# Fitting an antibody to a clostridial helix-turn-helix protein

The surface this binder covers is a patch of helices and connecting loops, where lysine, arginine and glutamate mix with methionine, valine and glycine. It belongs to an HTH cro/C1-type domain-containing protein from Clostridia.

Target sequence: MVDFGEKLKLLRKRSGLSQEQLAQRLGVTKGMVSSYETSMRMPSYPVLLKIAQLFHVSTDVLLGMESDERIDISGLTEKQKALVCDIITQFRESNG

The binder is an antibody Fv, numbered sequentially along each chain.

Starting design: VH: EVKLQESGGGLVQPGGSLKLSCATSGFTISDYVMYWVRQTPEKRLEWVAYIDRDGDETYYPDTVKGRFTISRDNAKNTLYLQMSRLKSEDTAMYYCARYGFELGLAYWGQGTTVTVSS VL: DIVLTQSPSSLSASLGDTITITCHASQNIEDDLSWYQQKPGNIPKLLIYKASSLHTGVPSRFSGSGSGTGFTLTISSLQPEDIATYYCQQDFDPDVTFGGGTKLEIK

The two are predicted to dock like this:
């Protein structure tokens, strides 16, 4: 979690957005963006998805997951595994 | 010509419930972060609820967390505050307020009075 | 929560005077401070936003200054309609907070 706020700040600055402009894009206050960037708060899941979509990055990048990180999908049905893969694929396509 | 009008206040006994409404006109509520702010009899101003533009995040101070619920109905251009387990310290004038880019809380309603008394 | 401490809590002054009201924040809030005027019987009205920017329709005798933790509202050439309580408010944090207010009286 320590890295989320710093990654968000870097993505925002790389895109040339002020905290106020990012807040307007996300539909939150400037204070909420500041709290995300200082790691005082984590965004809700829907807001995290908006951030991923806005910056065209995966949630893996936002959450600091490494290439050797693994998600244990044992015990999931094949339909549930397909859903997980679809989510990952859609985020990767957003990253372009 | 931005207008906000609160309603639903009144006298209620401790432990009671009340639902406030804020009817808005002159703007589209779904475009804005909204707050409820109260002013106590001692004239102190306190926020009591936050809802983001899309309704995805809500926040409350510890004094009301778990007792108050903010919600919005974009089709009716209306903001709500459901208050439960009311206490005497919840006695106040309740305002809805629109949060805007740069200006912050520039637009306030006229307020509705909530009195919690036995 | 970010605590805003206003000083003084009340103030008595003569017409035409220049007065100052201070607001101290418990942490750095950059310039995310607003000033409100509440006349008796009325709702709060925005005067100053972003510490020093005058809201539309507010007379130029009102001015704000400061950043970080220390902020000042200045009212010059006091008029009878300036009788009010003045509040500072921060939105640096989504947990917005208000100062305790400064009641201004004439004479």
């Amino acid at each position: 979690m320590v890295d989320f706020g710093e990654k968000l700040k870097l993505l925002r600055k790389r895109s040339g957005l002020s905290q106020e402009q990012l807040a307007q894009r996300l539909g939150v206050t400037k204070g909420m963006v500041s709290s995300y960037e200082t790691s005082m708060r984590m965004p809700s899941y829907p807001v995290l998805l908006k951030i991923a979509q806005l910056f065209h990055v995966s949630t893996d990048v936002l959450l600091g997951m490494e290439s050797d990180e693994r998600i244990d999908i044992s015990g999931l049905t094949e339909k549930q595994k397909a859903l997980v893969c679809d989510i990952i694929t859609q985020f990767r396509e957003s990253n372009g | 010509e931005v207008k906000l009008q609160e309603s639903g206040g009144g006298l209620v006994q401790p432990g009671g419930s009340l639902k406030l409404s804020c009817a808005t006109s002159g703007f589209t509520i779904s475009d804005y972060v909204m707050y409820w702010v109260r002013q106590t009899p001692e004239k102190r101003l306190e926020w009591v609820a936050y809802i983001d533009r899309d309704g995805d995040e809500t926040y409350y101070p510890d004094t009301v967390k778990g007792r108050f619920t903010i919600s919005r109905d974009n089709a009716k251009n209306t903001l709500y505050l459901q208050m439960s387990r009311l206490k005497s310290e919840d006695t106040a004038m309740y305002y809805c307020a629109r949060y805007g880019f740069e200006l912050g809380l520039a637009y306030w309603g006229q307020g509705t009075t909530v009195t919690v008394s036995s | 929560d970010i605590v805003l401490t206003q000083s003084p809590s009340s103030l008595s002054a003569s017409l035409g005077d220049t007065i100052t009201i201070t607001c101290h924040a418990s942490q750095n809030i950059e310039d995310d401070l607003s000033w409100y005027q509440q006349k008796p019987g009325n709702i709060p009205k925005l005067l100053i936003y972003k510490a020093s920017s005058l809201h539309t329709g507010v007379p130029s005798r009102f001015s704000g200054s400061g950043s970080g933790t220390g902020f000042t509202l200045t009212i010059s050439s006091l008029q009878p309609e300036d009788i009010a309580t003045y509040y500072c408010q921060q939105d640096f944090d989504p947990d917005v907070t208000f100062g305790g207010g400064t009641k201004l009286e004439i004479k």

All structures and outcomes here are model predictions rather than experimental results. Each design mutates the incumbent, the best binder so far. The first incumbent is the starting design, which has no reliable placement on the target.

## Design 1

With heavy-chain Asp56 to Glu and Phe101 to Glu in place, the binder is predicted to underperform the incumbent. One mutation lengthens an acid in CDR-H2, and the other replaces an aromatic ring in CDR-H3 with a charge. Neither binder docks convincingly, so contacts cannot explain the drop.

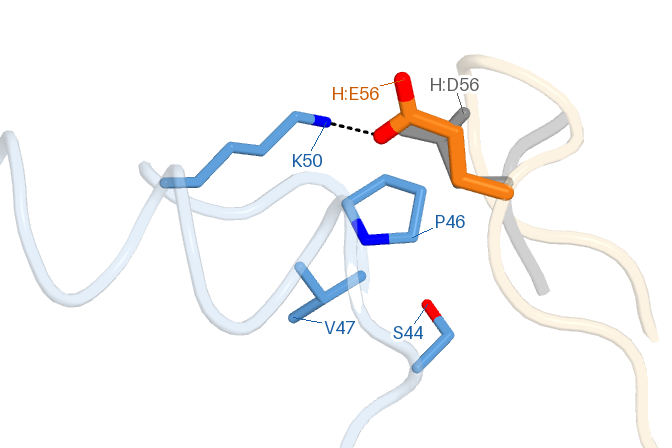
Heavy-chain Asp56 to Glu, with the old side chain gray, the new one orange, and target Ser44, Pro46, Val47 and Lys50 blue. In every panel, a dashed line is a polar contact in that particular model; only those that persist from model to model count as bonds in the text.

## Design 2

Light-chain Phe92 to Tyr seems to leave predicted affinity intact. Adding a hydroxyl to this CDR-L3 ring does not settle the binder's position, and the incumbent stays.

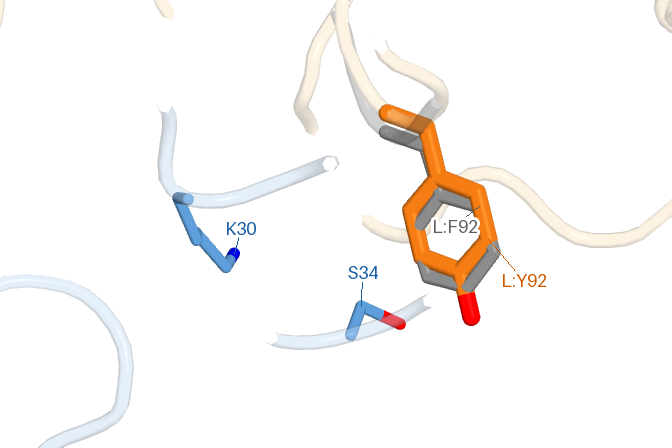
Light-chain Phe92 to Tyr, with target Lys30 and Ser34.

## Design 3

Carrying heavy-chain Val33 to Gln and Arg53 to His, the modelled complex appears less stable than the incumbent. CDR-H1 trades a small hydrophobic group for an amide, and CDR-H2 loses a long, positive side chain. Placement remains too uncertain to suggest a cause.

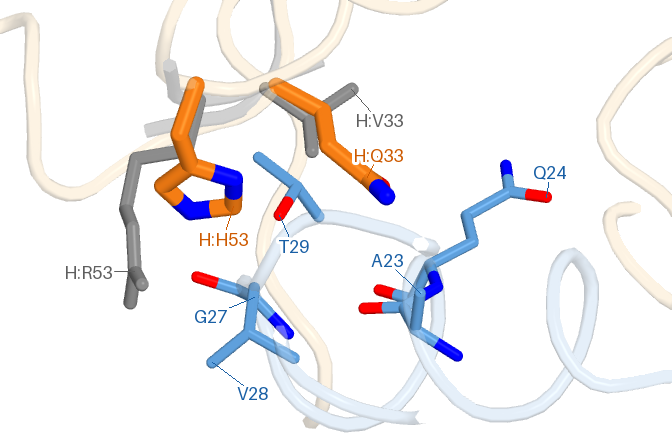
Heavy-chain Val33 to Gln and Arg53 to His, with the old binder laid onto the new pose and target Gln24, Gly27, Val28 and Thr29.

## Design 4

With heavy-chain Arg53 to Ala and light-chain Phe92 to Glu, the binder is expected to bind less well than the incumbent. Both mutations make the Fv more negative, and it still finds no clear position on the target.

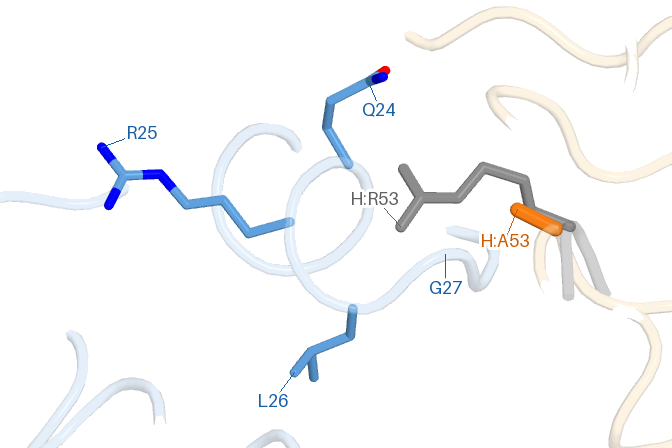
Heavy-chain Arg53 to Ala, with target Gln24, Arg25, Leu26 and Gly27.

## Design 5

Heavy-chain Tyr50 to Ala and light-chain Asp95 to Gln together diminish computed affinity. CDR-H2 loses a large ring, while a CDR-L3 acid becomes a neutral amide. There are no dependable contacts to say which matters.

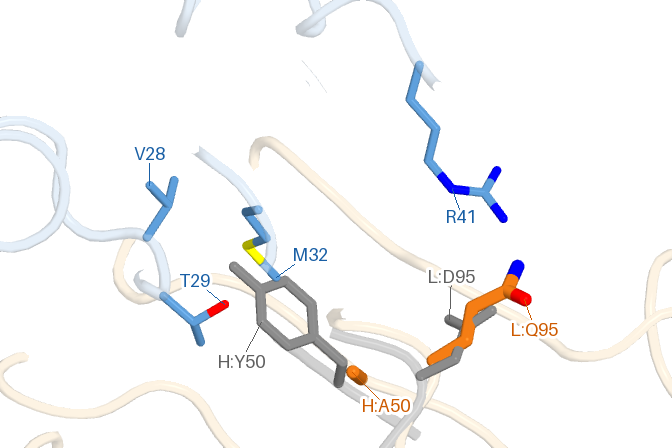
Heavy-chain Tyr50 to Ala and light-chain Asp95 to Gln, with target Val28, Thr29, Met32 and Arg41.

## Design 6

Carrying heavy-chain Tyr99 to Asp and light-chain Asp32 to Glu, the complex is predicted to be less stable than the incumbent. A short acid replaces a CDR-H3 ring, and a CDR-L1 acid grows by one carbon. The interface stays unresolved.

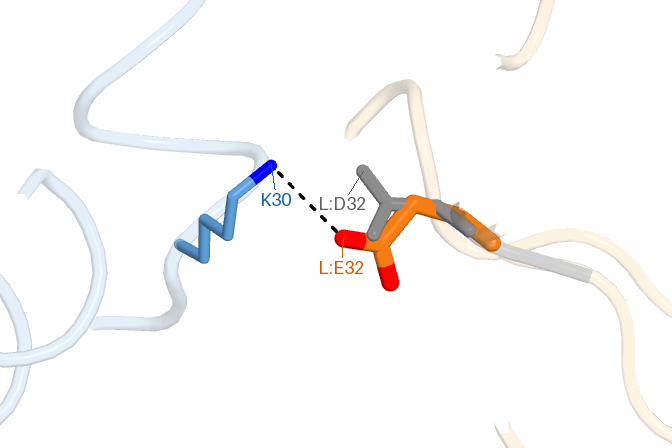
Light-chain Asp32 to Glu, with target Lys30.

## Design 7

With heavy-chain Tyr35 to Asp and Tyr59 to His, the binder falls short of the incumbent in predicted binding. Tyrosines in CDR-H1 and CDR-H2 give way to smaller polar residues. Lost packing surface could be responsible, but no trustworthy structure supports that guess.

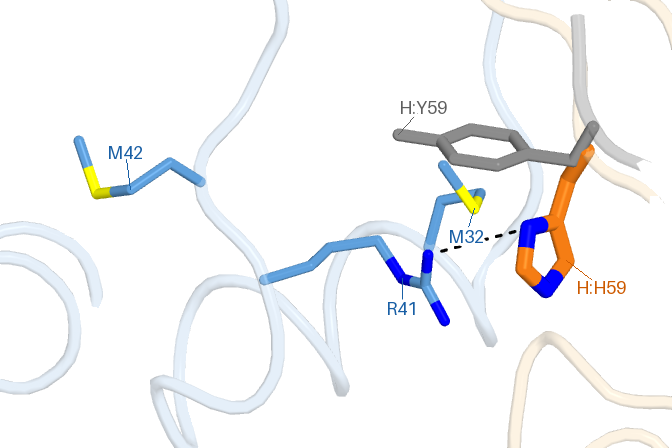
Heavy-chain Tyr59 to His, with target Met32, Arg41 and Met42.

## Design 8

Light-chain Asp95 to Phe greatly enhances predicted affinity, and this design becomes the incumbent. The binder now takes a well-defined position, with the new CDR-L3 ring resting against target Arg41.

Aspartate might look like the natural partner for arginine. But arginine also offers a flat guanidinium group and a hydrocarbon stem, both good surfaces for a ring, and phenylalanine sheds water more cheaply than an acid. That plausibly explains the gain.

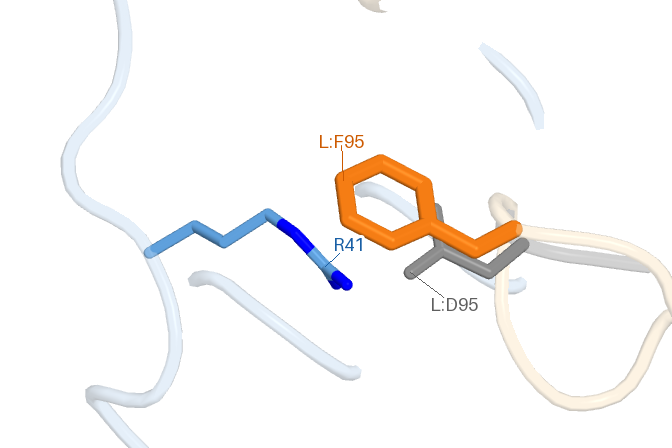
Light-chain Asp95 to Phe, with target Arg41.

## Design 9

Carrying heavy-chain Arg53 to Tyr, the modelled complex appears far less stable than the incumbent. This CDR-H2 arginine hydrogen-bonds to the backbone of target Gln24 and lies against target Gly27, sharing a backbone-to-backbone hydrogen bond with it.

Tyrosine removes a possible repulsion with target Lys50, yet the binder loses its defined position. Arginine's fit along the backbone probably outweighs the cost of the nearby like charge.

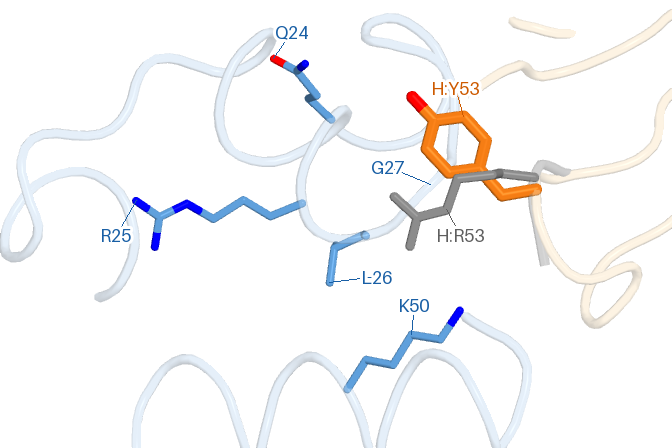
Heavy-chain Arg53 to Tyr, with target Gln24, Gly27 and Lys50.

## Design 10

With heavy-chain Tyr35 to Phe and Asp56 to Glu, the binder is predicted to underperform the incumbent by a wide margin. Heavy-chain Tyr35 only grazes target Thr29, whereas Asp56 sits against target Pro46 and forms a salt bridge with Lys50.

The mutant cannot be placed reliably. Glutamate keeps the charge but may be too long for the spot. That would fit Design 1, although neither design tests it alone.

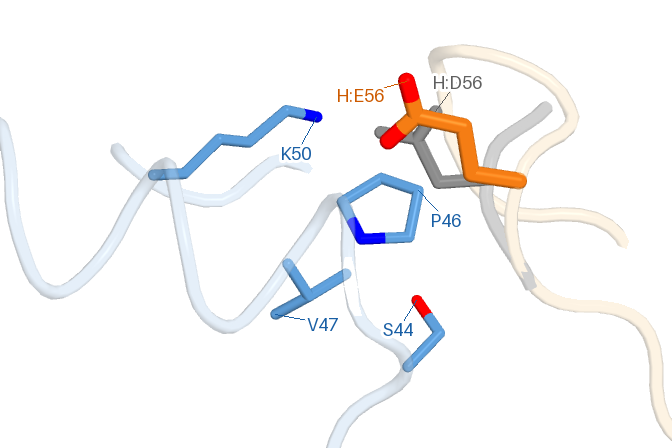
Heavy-chain Asp56 to Glu, with target Ser44, Pro46, Val47 and Lys50.

## Design 11

Heavy-chain Phe101 to Met and light-chain Asp32 to Tyr sharply diminish computed affinity. In the incumbent, the phenylalanine leans on target Glu20, Ala23 and Gln24, and the aspartate makes a salt bridge with target Lys30. With ring and charge both gone, the docking becomes uncertain. Either loss could be responsible.

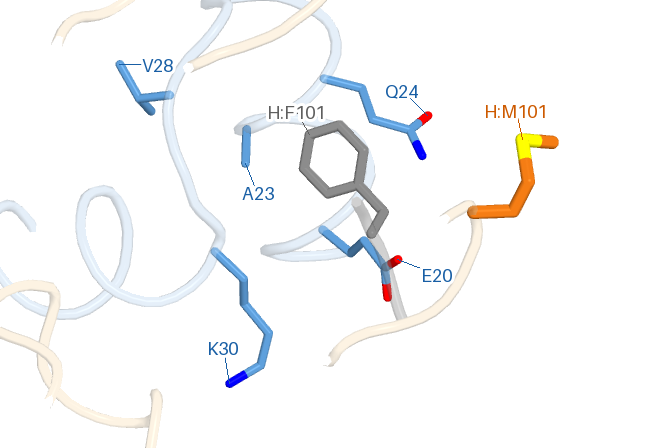
Heavy-chain Phe101 to Met, with the variant laid onto the earlier design's pose and target Glu20, Ala23, Gln24 and Lys30.

## Design 12

Carrying heavy-chain Tyr59 to Arg and Phe101 to His, the complex is predicted to be more stable than the incumbent, and both mutations carry forward. Heavy-chain position 59 trades packing against target Met32 for a hydrogen bond to the backbone of target Met42. The histidine gives up target Ala23 and Gln24, but stays against Glu20 and adds a hydrogen bond to it.

Elsewhere, heavy-chain Tyr50 and Asp52 now meet target Thr29 and Val28, respectively, and heavy-chain Asp56 gains a backbone hydrogen bond with target Ser44. Heavy-chain Arg53 no longer sits close to target Lys50. In exchange, heavy-chain Glu57 leaves target Val47, and heavy-chain Glu102 loses a backbone hydrogen bond with target Glu20. Better polar pairing may explain the gain, but neither mutation can take sole credit.

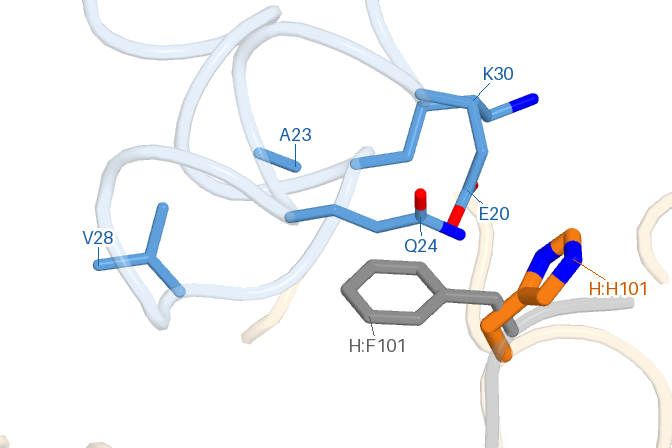
Heavy-chain Phe101 to His, with target Glu20, Ala23 and Gln24.

## Design 13

With heavy-chain Asp52 to Ser and light-chain Phe92 to Asp, the binder is expected to bind more weakly than the incumbent. In CDR-H2, the aspartate rests against target Val28, while serine only brushes Gly27 and Val28. Light-chain position 92 stays marginal, skimming target Gly31 before and both Lys30 and Gly31 after.

Heavy-chain Tyr50 gains a hydrogen bond to the backbone of target Thr29, and light-chain Pro94 and Phe95 pick up target Ser35 and Met32, respectively. These contacts do not readily explain the decline.

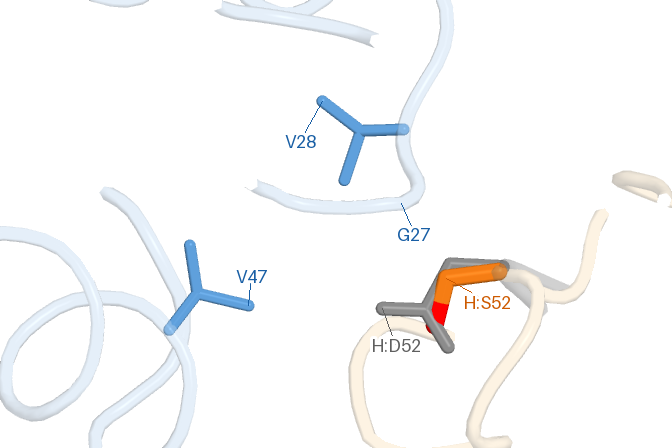
Heavy-chain Asp52 to Ser, with target Gly27, Val28 and Val47.

## Design 14

Heavy-chain Ile29 to Phe and Asp52 to Ser enhance predicted affinity, giving a new incumbent. Position 29, in CDR-H1, makes no lasting target contact with either side chain. The serine again loosens the contact with target Val28, and heavy-chain Tyr50 again bonds to the backbone of target Thr29.

Heavy-chain Glu57 now lies against target Val28, giving up packing and a hydrogen bond at target Ser44. Light-chain Lys50 is no longer near the like charge of target Lys30. Since Design 13 shares the serine, the accompanying mutations evidently make the difference. The new phenylalanine might act indirectly, by shaping its loop.

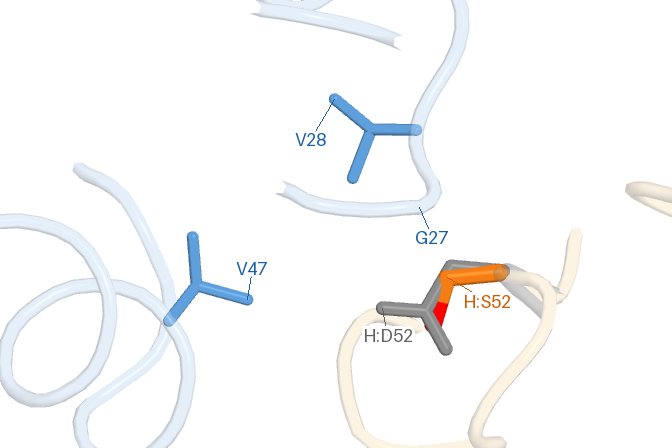
Heavy-chain Asp52 to Ser, shown with target Gly27, Val28 and Val47.

## Design 15

Carrying heavy-chain Ser52 to Thr and light-chain Asp93 to Tyr, the modelled complex appears far less stable than the incumbent. The CDR-L3 aspartate forms a salt bridge with target Arg41, which tyrosine cannot replace, and threonine adds a methyl group near target Gly27 and Val28. The binder no longer docks clearly. The lost charge pair is a likely cause, though crowding could contribute.

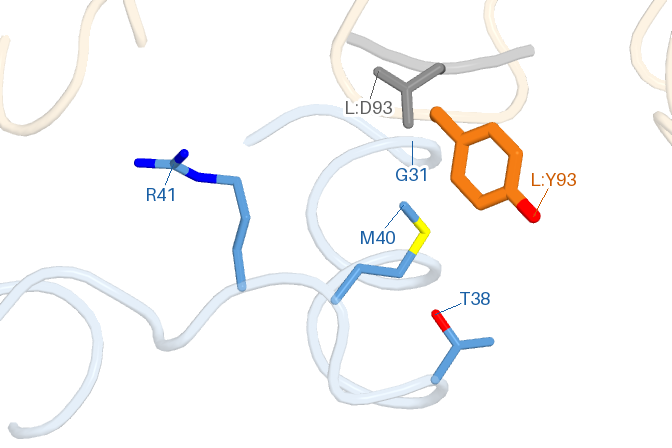
Light-chain Asp93 to Tyr, with target Gly31, Thr38, Met40 and Arg41.

## What this target wants

Design 14 is the overall best, with far stronger predicted binding than the start. It carries light-chain Asp95 to Phe and heavy-chain Ile29 to Phe, Asp52 to Ser, Tyr59 to Arg and Phe101 to His.

Final design: VH: EVKLQESGGGLVQPGGSLKLSCATSGFTFSDYVMYWVRQTPEKRLEWVAYISRDGDETRYPDTVKGRFTISRDNAKNTLYLQMSRLKSEDTAMYYCARYGHELGLAYWGQGTTVTVSS VL: DIVLTQSPSSLSASLGDTITITCHASQNIEDDLSWYQQKPGNIPKLLIYKASSLHTGVPSRFSGSGSGTGFTLTISSLQPEDIATYYCQQDFDPFVTFGGGTKLEIK

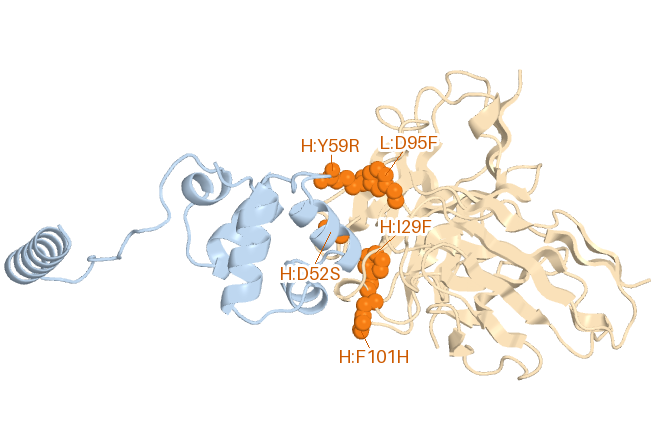
The final complex, with the target pale blue, the binder pale orange and side chains that differ from the start as orange spheres.

The predictions favor giving target Arg41 both a ring and an acid, from light-chain Phe95 and Asp93. The ring is the only improvement isolated to a single mutation. They also favor short acids at heavy-chain positions 54 and 56, facing target Lys50.

Between target Val28 and Met32, nonpolar and aromatic side chains supply the packing: heavy-chain Val33, Tyr50 and Tyr99, and light-chain Pro94. Polar groups on heavy-chain Tyr50, Arg53, Glu57 and Arg59 hydrogen-bond to the target's backbone, with Arg59 tolerated beside target Arg41. Heavy-chain His101 rests against target Glu20, though its hydrogen bond does not appear in the final model.

The predictions argue against replacing heavy-chain Arg53. More tentatively, because these mutations come in pairs, they disfavor lengthening heavy-chain Asp56, stripping the rings from heavy-chain Tyr50 and Tyr99, or removing the acids at light-chain positions 32 and 93.